# Varying an antibody Fv against a Rho-binding antiterminator

Target, the Rho-binding antiterminator of Alteromonas sp. 5E99-2: MISCSDYDYIELVCLYKMTVELHFEGFSIIGVAHDTKRNSELLEGIQLIIEDDVQWYPLDTLLAMTAITKNTFFQHLEFSH

Starting Fv: VH: EVQLVESGGGLVKPGGSLKLSCTASGFDFKLHAMSWVRQTPEKRLEWVAFIVNVNSETYYPDTVKGRFTISRDNAENTLYLQMSSLKSEDTAIYYCARYQLNSFDYWGLGTTLTVSS VL: DIQMTQSPSSLSASLGGRVTITCKASQDVSNLLAWYQHKPGKGPRLLIHYASKLQPGIPSRFSGSGSGRDYSFSISNLEPEDVATYYCLQATLPASFGAGTKLELK

Structure prediction before any mutation:
């Protein structure tokens, strides 16, 4: 699905609790990266914290990620599938 | 239908203060980052402030940093811009804008601020 | 900070014609570039995001292209309603707009 090098960035934003914008087809979601987790169907996803709720988003349909907070790691990443 | 309605513009003397409001409807306001963008008399568009929907994170260009404060009330679906130490260069039409997919996809009609003696 | 250089500042074209407007970024913006139409008394209208993706409800005679630092926007089959000022935007903070292009009909 997502390459190993792309997945490293997913882990990095979770490690540093970065505010990110996740891009999906036709919309995007902003939240604080929290952790990676498989859902009840064993699909890999990223958890975001939005208004004290943990929200899960699938990695297999994730098109891109933008760093909202300026940082030294990346500004915008497009994921290959 | 997404709507953004700005209000609170007017005539203010240099050094004065004014608070703008923007009422949002037709979408889930708390899930979106929001921005203020202004159009100067020279017809330039300038980003003025950005507020994330999480962590109370706010961002400003150097031209307004320390003088302007963006805030939001998610229960009232309302975005605010508190402006102080106003200068003639702040004269503009101020737009409320919704952030989506690295762009501002919906805008209001604007409210006009004039800073003049 | 990223500067956007938009050209031309104004242009005049005939009904049914085609126009092209360009924006050059001071650094690579990775296709994170939008195009707006702005008419007096209204808010800006998003036409294109991500350099080339047309917003829902926008006619296909509007198009965008480019990559890296160099982006183009075109209107074909010009109609009277296309009289407006057009702006490019890069929205990575701090966000910045091009200076605008005023389009008039001959």
């Amino acid at each position: 699905m997502i390459s190993c090098s792309d997945y490293d960035y997913i882990e990095l934003v979770c490690l540093y609790k970065m505010t990110v914008e996740l891009h999906f087809e036709g919309f995007s979601i902003i939240g604080v990266a929290h952790d990676t987790k498989r859902n009840s169907e064993l699909l890999e996803g990223i958890q975001l914290i939005i208004e004290d709720d943990v929200q899960w988003y699938p990695l297999d349909t994730l098109l891109a990620m933008t760093a909202i907070t300026k940082n030294t790691f990346f500004q915008h990443l497009e994921f290959s599938h | 239908e997404v709507q953004l309605v700005e209000s609170g513009g007017g005539l203010v003397k240099p050094g004065g203060s004014l608070k703008l409001s923007c009422t949002a409807s037709g979408f889930d306001f708390k899930l979106h980052a929001m921005s203020w963008v202004r159009q100067t008399p020279e017809k330039r568009l300038e980003w003025v402030a950005f507020i994330v929907n999480v962590n109370s994170e706010t961002y400003y260009p150097d031209t307004v940093k320390g003088r302007f404060t963006i805030s939001r009330d998610n229960a009232e679906n309302t975005l605010y811009l508190q402006m102080s130490s106003l200068k003639s260069e702040d004269t503009a039409i101020y737009y409320c804008a919704r952030y989506q997919l690295n762009s501002f996809d919906y805008w209001g009609l604007g409210t006009t601020l004039t800073v003049s003696s | 900070d990223i500067q956007m250089t938009q050209s031309p500042s104004s242009l005049s074209a005939s009904l049914g014609g085609r126009v092209t407007i360009t924006c050059k970024a001071s650094q690579d913006v990775s296709n994170l570039l939008a195009w707006y139409q702005h008419k007096p008394g209204k808010g800006p209208r998003l036409l294109i995001h991500y350099a080339s993706k047309l917003q829902p409800g926008i006619p296909s005679r509007f198009s965008g292209s480019g990559s890296g630092r160099d982006y183009s926007f075109s209107i074909s089959n010009l109609e009277p309603e296309d009289v407006a000022t057009y702006y490019c935007l890069q929205a990575t903070l701090p966000a910045s707009f091009g200076a605008g292009t005023k389009l008039e009909l001959k």

The site lay mostly on target strands, mixing hydrophobic residues (F27, I30, I50) with histidines (H23, H76) and acids (E21, E78), while target loops added E51, I68 and Q75. Binder residues are labelled heavy or light and numbered sequentially along each chain. Every structure and binding outcome here was computed, and none was measured.

## 1. Heavy Y99->K + heavy Q100->S

In CDR-H3, heavy Y99 hydrogen-bonded to target E21 and lay against target I30, while heavy Q100 touched target F27 and hydrogen-bonded to target S28. With these changes, the binder was predicted to grip the target far worse. No reliable binding pose emerged, so neither change could be singled out, and the starting design was kept.

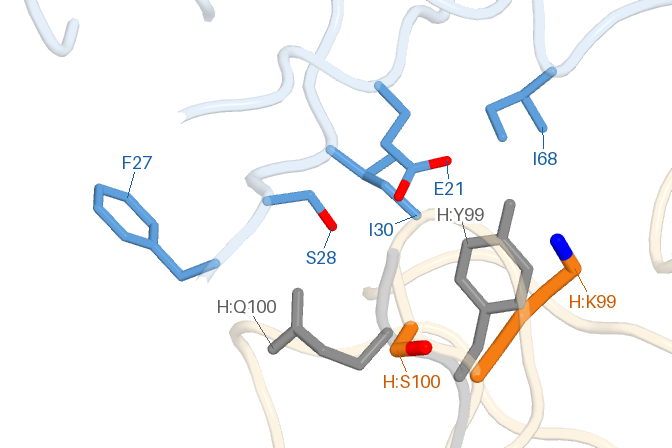
Heavy Y99->K + heavy Q100->S overlaid on the earlier pose near target E21, F27, S28 and I30, with old side chains gray, new ones orange and target residues blue. The close-ups each come from a single predicted structure, whose polar contacts are dashed; the text follows the consensus of the predictions, so the two can differ.

## 2. Heavy V52->T + heavy L101->R

Heavy V52 in CDR-H2 grazed target T19, I30 and I68. Heavy L101 in CDR-H3 nestled against target H23, G26, F27 and S28, its backbone hydrogen-bonding to target E21 and S28. In predicted binding, the pair was far inferior to the starting design. Heavy T52 had no consistent contact, heavy R101 only skimmed the surface, and heavy Q100 lost its bonds to target S28. A long, charged arginine may have suited the leucine's niche poorly, although it was not tested alone.

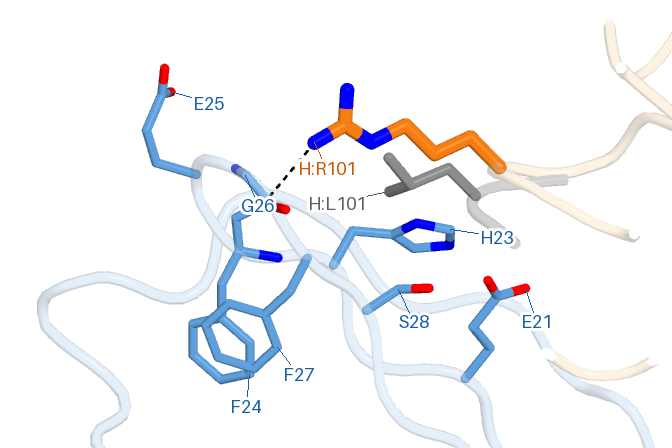
Heavy L101->R beside target E21, H23, G26, F27 and S28.

## 3. Light S30->T + light T92->F

Light S30 in CDR-L1 brushed target H76 and E78, and light T92 in CDR-L3 rested on target Q75. Predicted binding was enhanced, and this mutant became the best design so far. Light T30 stayed peripheral, whereas light F92 reached target H76 as well as Q75. Heavy L31 gained contact with target I50, though heavy N102 lost its bonds to target H23 and T66. The aromatic ring plausibly covered more surface, but the credit belongs to the pair.

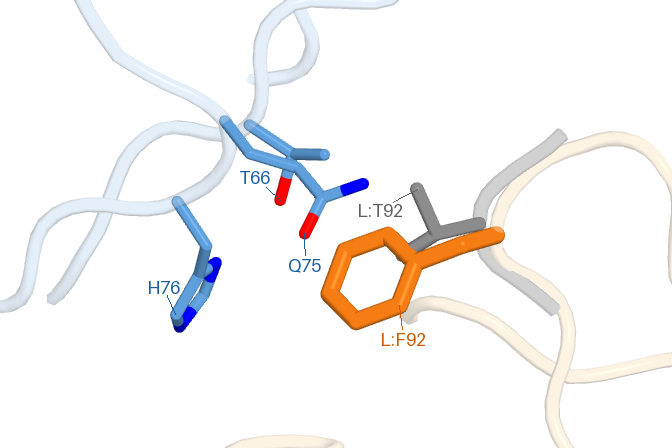
Light T92->F beside target T66, Q75 and H76.

## 4. Heavy Y99->N

Heavy Y99 still bonded to target E21 and leaned on target I30. With asparagine there, the modelled grip was far weaker than in the best design so far. Heavy N99 made no lasting contact, and new bonds from heavy N102 to target E21 and H23 did not compensate. Asparagine can hydrogen-bond, but it probably lacked tyrosine's reach and ring surface.

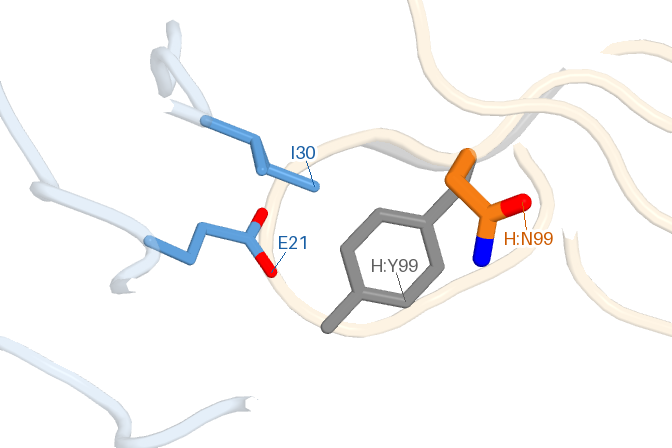
Heavy Y99->N beside target E21 and I30.

## 5. Heavy Y59->V + heavy Q100->L

Heavy Y59 in CDR-H2 lightly touched target I68 and T69, while heavy Q100 engaged target F27 and S28. In computed binding, these changes left the binder far inferior to the best design so far. The mutant could not be placed with confidence. Leucine cannot make glutamine's side-chain hydrogen bonds, a plausible cost, though losing the tyrosine may also have mattered.

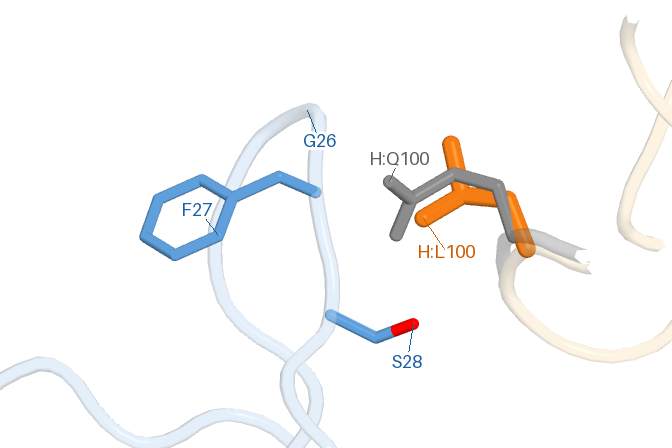
Heavy Q100->L overlaid on the earlier pose near target G26, F27 and S28.

## 6. Heavy Y99->D + light Y50->P

Each tyrosine hydrogen-bonded to a glutamate: heavy Y99 to target E21, and light Y50, in CDR-L2, to target E78. Predicted binding was greatly diminished, and no dependable pose was found. Aspartate might have repelled target E21, while proline offered no hydrogen-bond donor and could have distorted its loop.

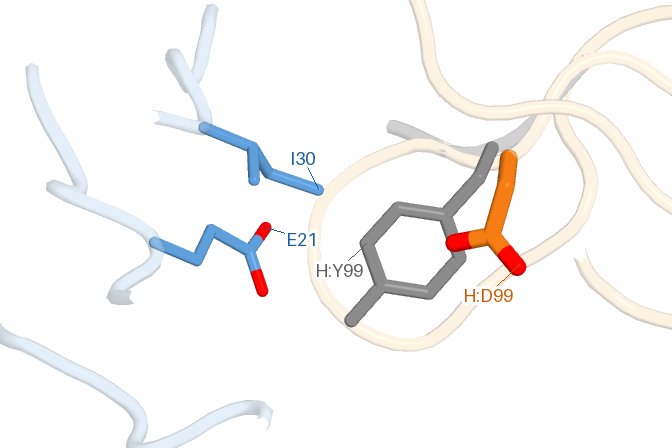
Heavy Y99->D overlaid on the earlier pose near target E21 and I30.

## 7. Heavy E57->Q

Heavy E57 in CDR-H2 hydrogen-bonded to target T19 and T69. With glutamine there, the binder was predicted to grip far better, and it became the best design so far.

Heavy Q57 itself only grazed target T19 and V32, but the surrounding contacts shifted. Heavy K30 formed a salt bridge with target D53, heavy A33 met target I30, and heavy V52 settled against target T19. Meanwhile, heavy N53 lost its bond to the backbone of target I30, and heavy V54 left target G31 and V32. Removing a negative charge while keeping the side chain's size may have allowed a better fit on this acid-bearing surface.

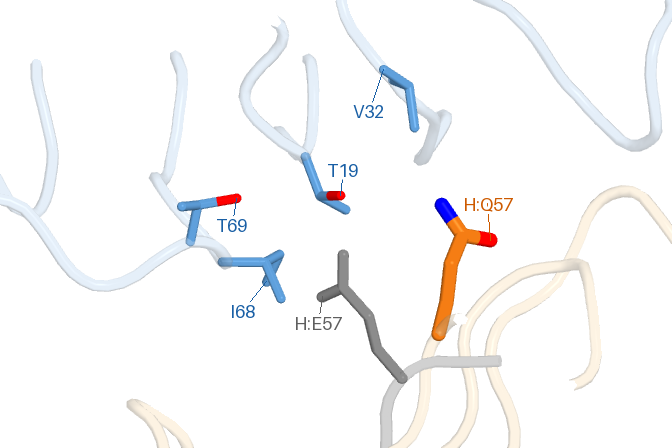
Heavy E57->Q beside target T19, V32, I68 and T69.

## 8. Heavy F50->L

Heavy F50 in CDR-H2 pressed against target I30. In predicted binding, leucine made the binder far inferior to the best design so far. Heavy L50 did not hold that contact, and the salt bridge to target D53 disappeared along with packing by heavy L31 and A33. Hydrophobicity alone was apparently insufficient without the ring's size and shape.

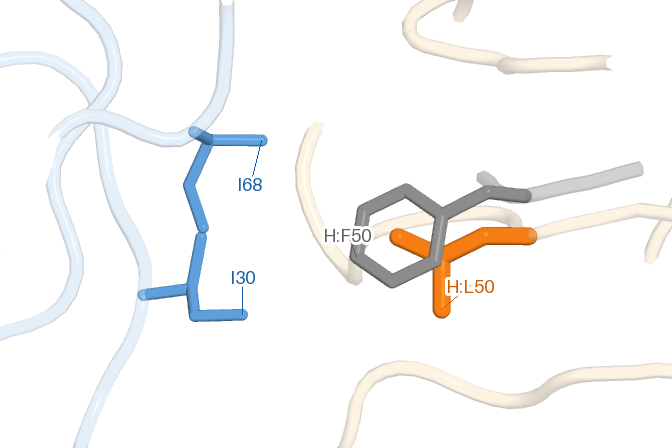
Heavy F50->L beside target I30 and I68.

## 9. Heavy N53->T

Heavy N53 in CDR-H2 lay against target I50. This mutant's modelled binding was sharply diminished. Heavy T53 kept the contact and some packing appeared elsewhere, but the salt bridge went, heavy L31 left target I50, and heavy Q100 left target F27. The local contacts did not explain the drop; threonine's branching may have altered the loop.

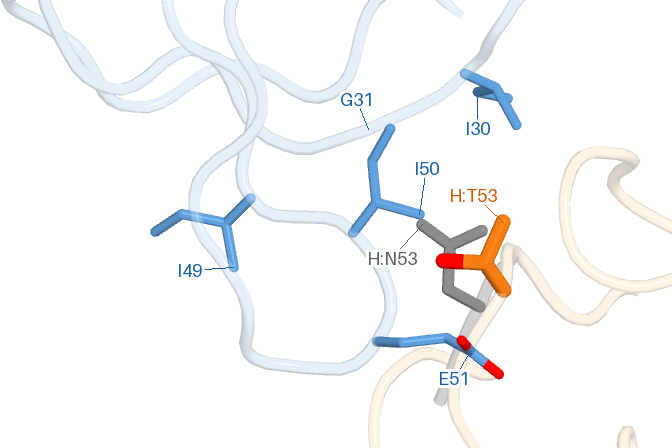
Heavy N53->T beside target I30, I50 and E51.

## 10. Heavy Y99->Q + light Y50->R

These tyrosines bonded to target E21 and E78, respectively. With both replaced, the binder was expected to grip far worse, and its placement was uncertain. Arginine can pair with glutamate, but any such attraction apparently could not make up for losing both rings.

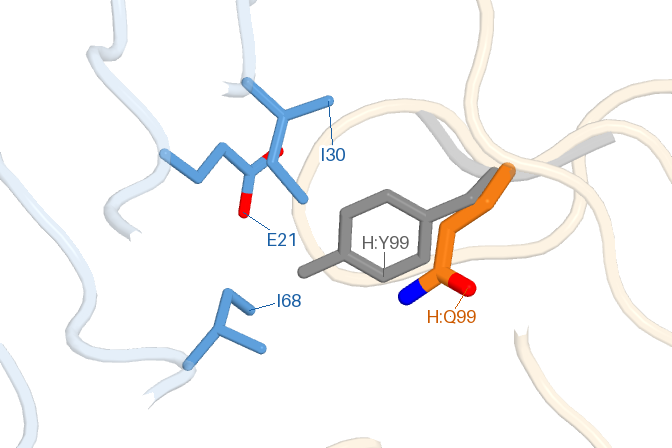
Heavy Y99->Q overlaid on the earlier pose near target E21, I30 and I68.

## 11. Light D28->H

Light D28 in CDR-L1 made only glancing contact with target Q75. In computed binding, histidine left the binder far inferior to the best design so far. Light H28 found no stable partner, and the heavy chain slipped back toward its contacts from before mutant 7, losing the salt bridge. Nothing at the changed position explained so large an effect.

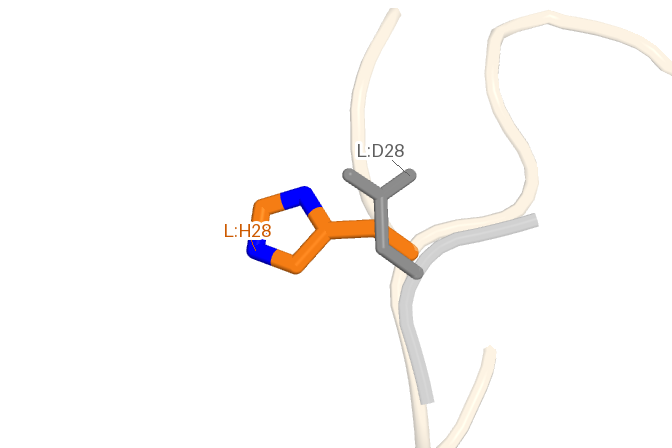
Light D28->H, with no target residue close enough to be drawn.

## 12. Heavy N102->L + light L32->Y

Heavy N102 in CDR-H3 bonded through its backbone to target E21, and light L32 in CDR-L1 rested on target H76. Predicted binding was greatly diminished. Both new side chains touched target H23, and light Y32 also contacted target H76 and hydrogen-bonded to target E78. However, the backbone bond, the salt bridge and some packing on target I30 and T19 were lost. The added bulk may have won local contacts at the expense of the overall fit.

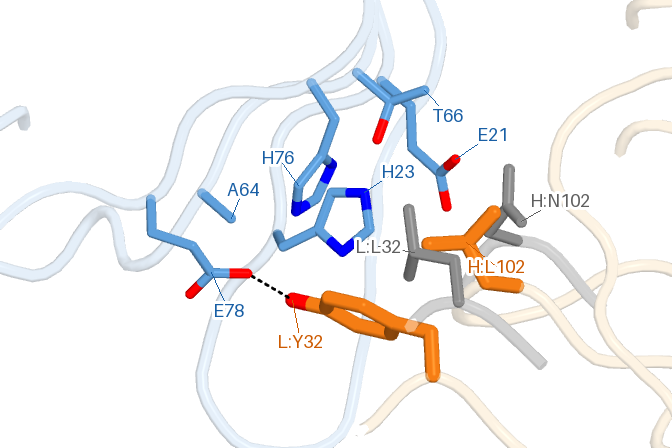
Heavy N102->L + light L32->Y beside target E21, H23, H76 and E78.

## 13. Heavy N53->F + heavy Y59->A

Heavy N53 sat against target I50, and heavy Y59 against target I68. With these changes, the predicted grip was far worse, and no convincing pose remained. Crowding near target I50, lost packing on target I68, or both could have been responsible.

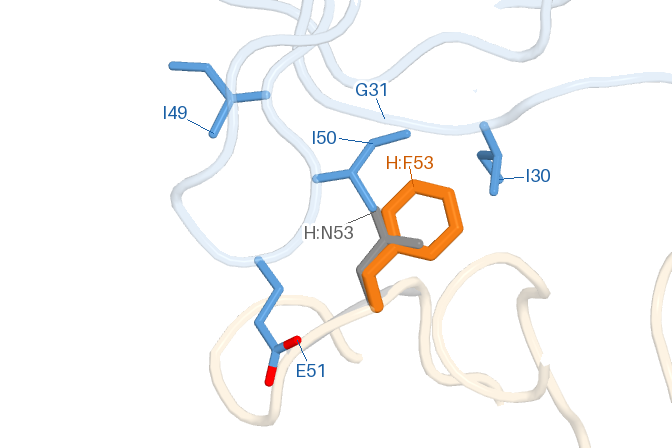
Heavy N53->F overlaid on the earlier pose near target I30, I50 and E51.

## 14. Heavy F50->V + heavy L101->P

Heavy F50 contacted target I30, while heavy L101 combined packing around target F27 with backbone bonds to target E21 and S28. In modelled binding, this mutant was far inferior to the best design so far and had no trustworthy pose. Valine was probably too short, and proline lacks the backbone NH needed to donate a hydrogen bond, but their effects were not separated.

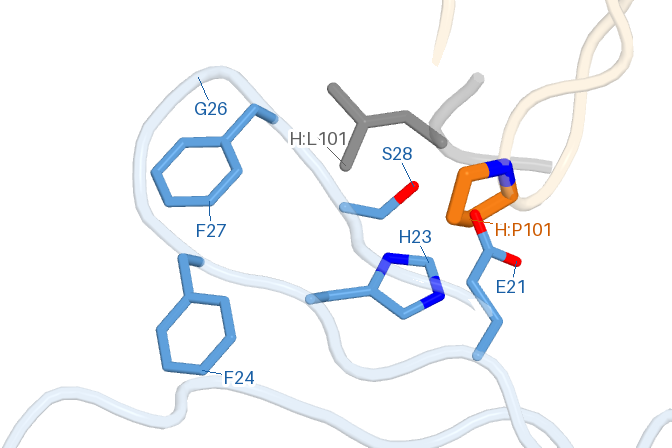
Heavy L101->P overlaid on the earlier pose near target E21, H23, F27 and S28.

## 15. Heavy F50->L + light F92->S

Heavy F50 lay on target I30, and light F92 spanned target T66, Q75 and H76. Predicted binding was steeply diminished. Light S92 traded that packing for a hydrogen bond to target Q75, heavy L50 lost steady contact, and the salt bridge broke. Since heavy F50->L alone had caused a large drop, the serine's contribution remained unclear.

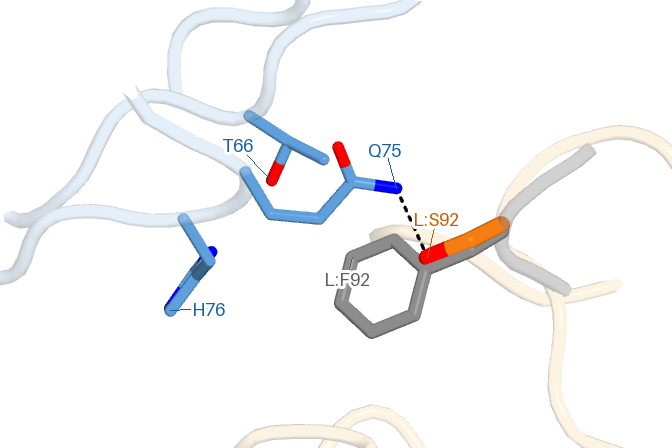
Light F92->S beside target T66, Q75 and H76.

## The final design and what the target wants

Mutant 7 was the overall best. It carried light S30->T + light T92->F + heavy E57->Q and was predicted to bind far better than the start, with a confidently modelled interface.

Final Fv: VH: EVQLVESGGGLVKPGGSLKLSCTASGFDFKLHAMSWVRQTPEKRLEWVAFIVNVNSQTYYPDTVKGRFTISRDNAENTLYLQMSSLKSEDTAIYYCARYQLNSFDYWGLGTTLTVSS VL: DIQMTQSPSSLSASLGGRVTITCKASQDVTNLLAWYQHKPGKGPRLLIHYASKLQPGIPSRFSGSGSGRDYSFSISNLEPEDVATYYCLQAFLPASFGAGTKLELK

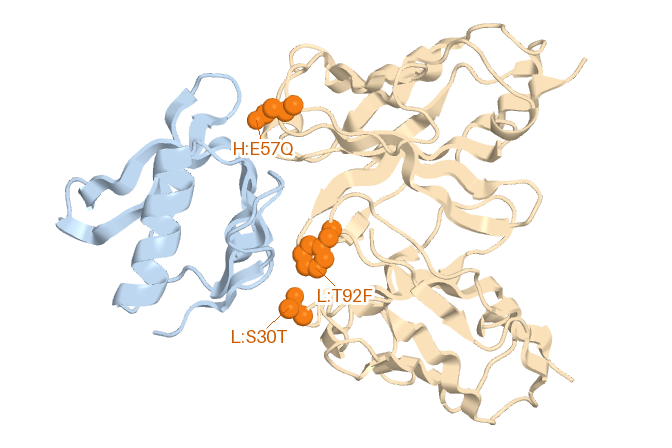
The whole final complex, with the target pale blue, the binder pale orange and side chains that differ from the start as orange spheres.

The predictions favored aromatic residues around target I30: phenylalanine at heavy 50, and a tyrosine at heavy 99 that also bonded to target E21. Single changes also supported neutral glutamine over glutamate at heavy 57, and keeping heavy N53 and light D28.

Evidence from paired changes was less direct. It favored hydrogen-bonding heavy Q100 and hydrophobic heavy L101 along target F27 and S28, heavy N102 by target E21, and light Y50 at target E78. Around target Q75 and H76, it favored hydrophobic light L32 and F92, the latter introduced with light T30.

The predictions argued against shrinking the interface aromatics, putting proline in contact loops, or adding charge at heavy 99 or 101. They also favored preserving the arrangement that paired heavy K30 with target D53, since extra local contacts never made up for changes that disturbed it.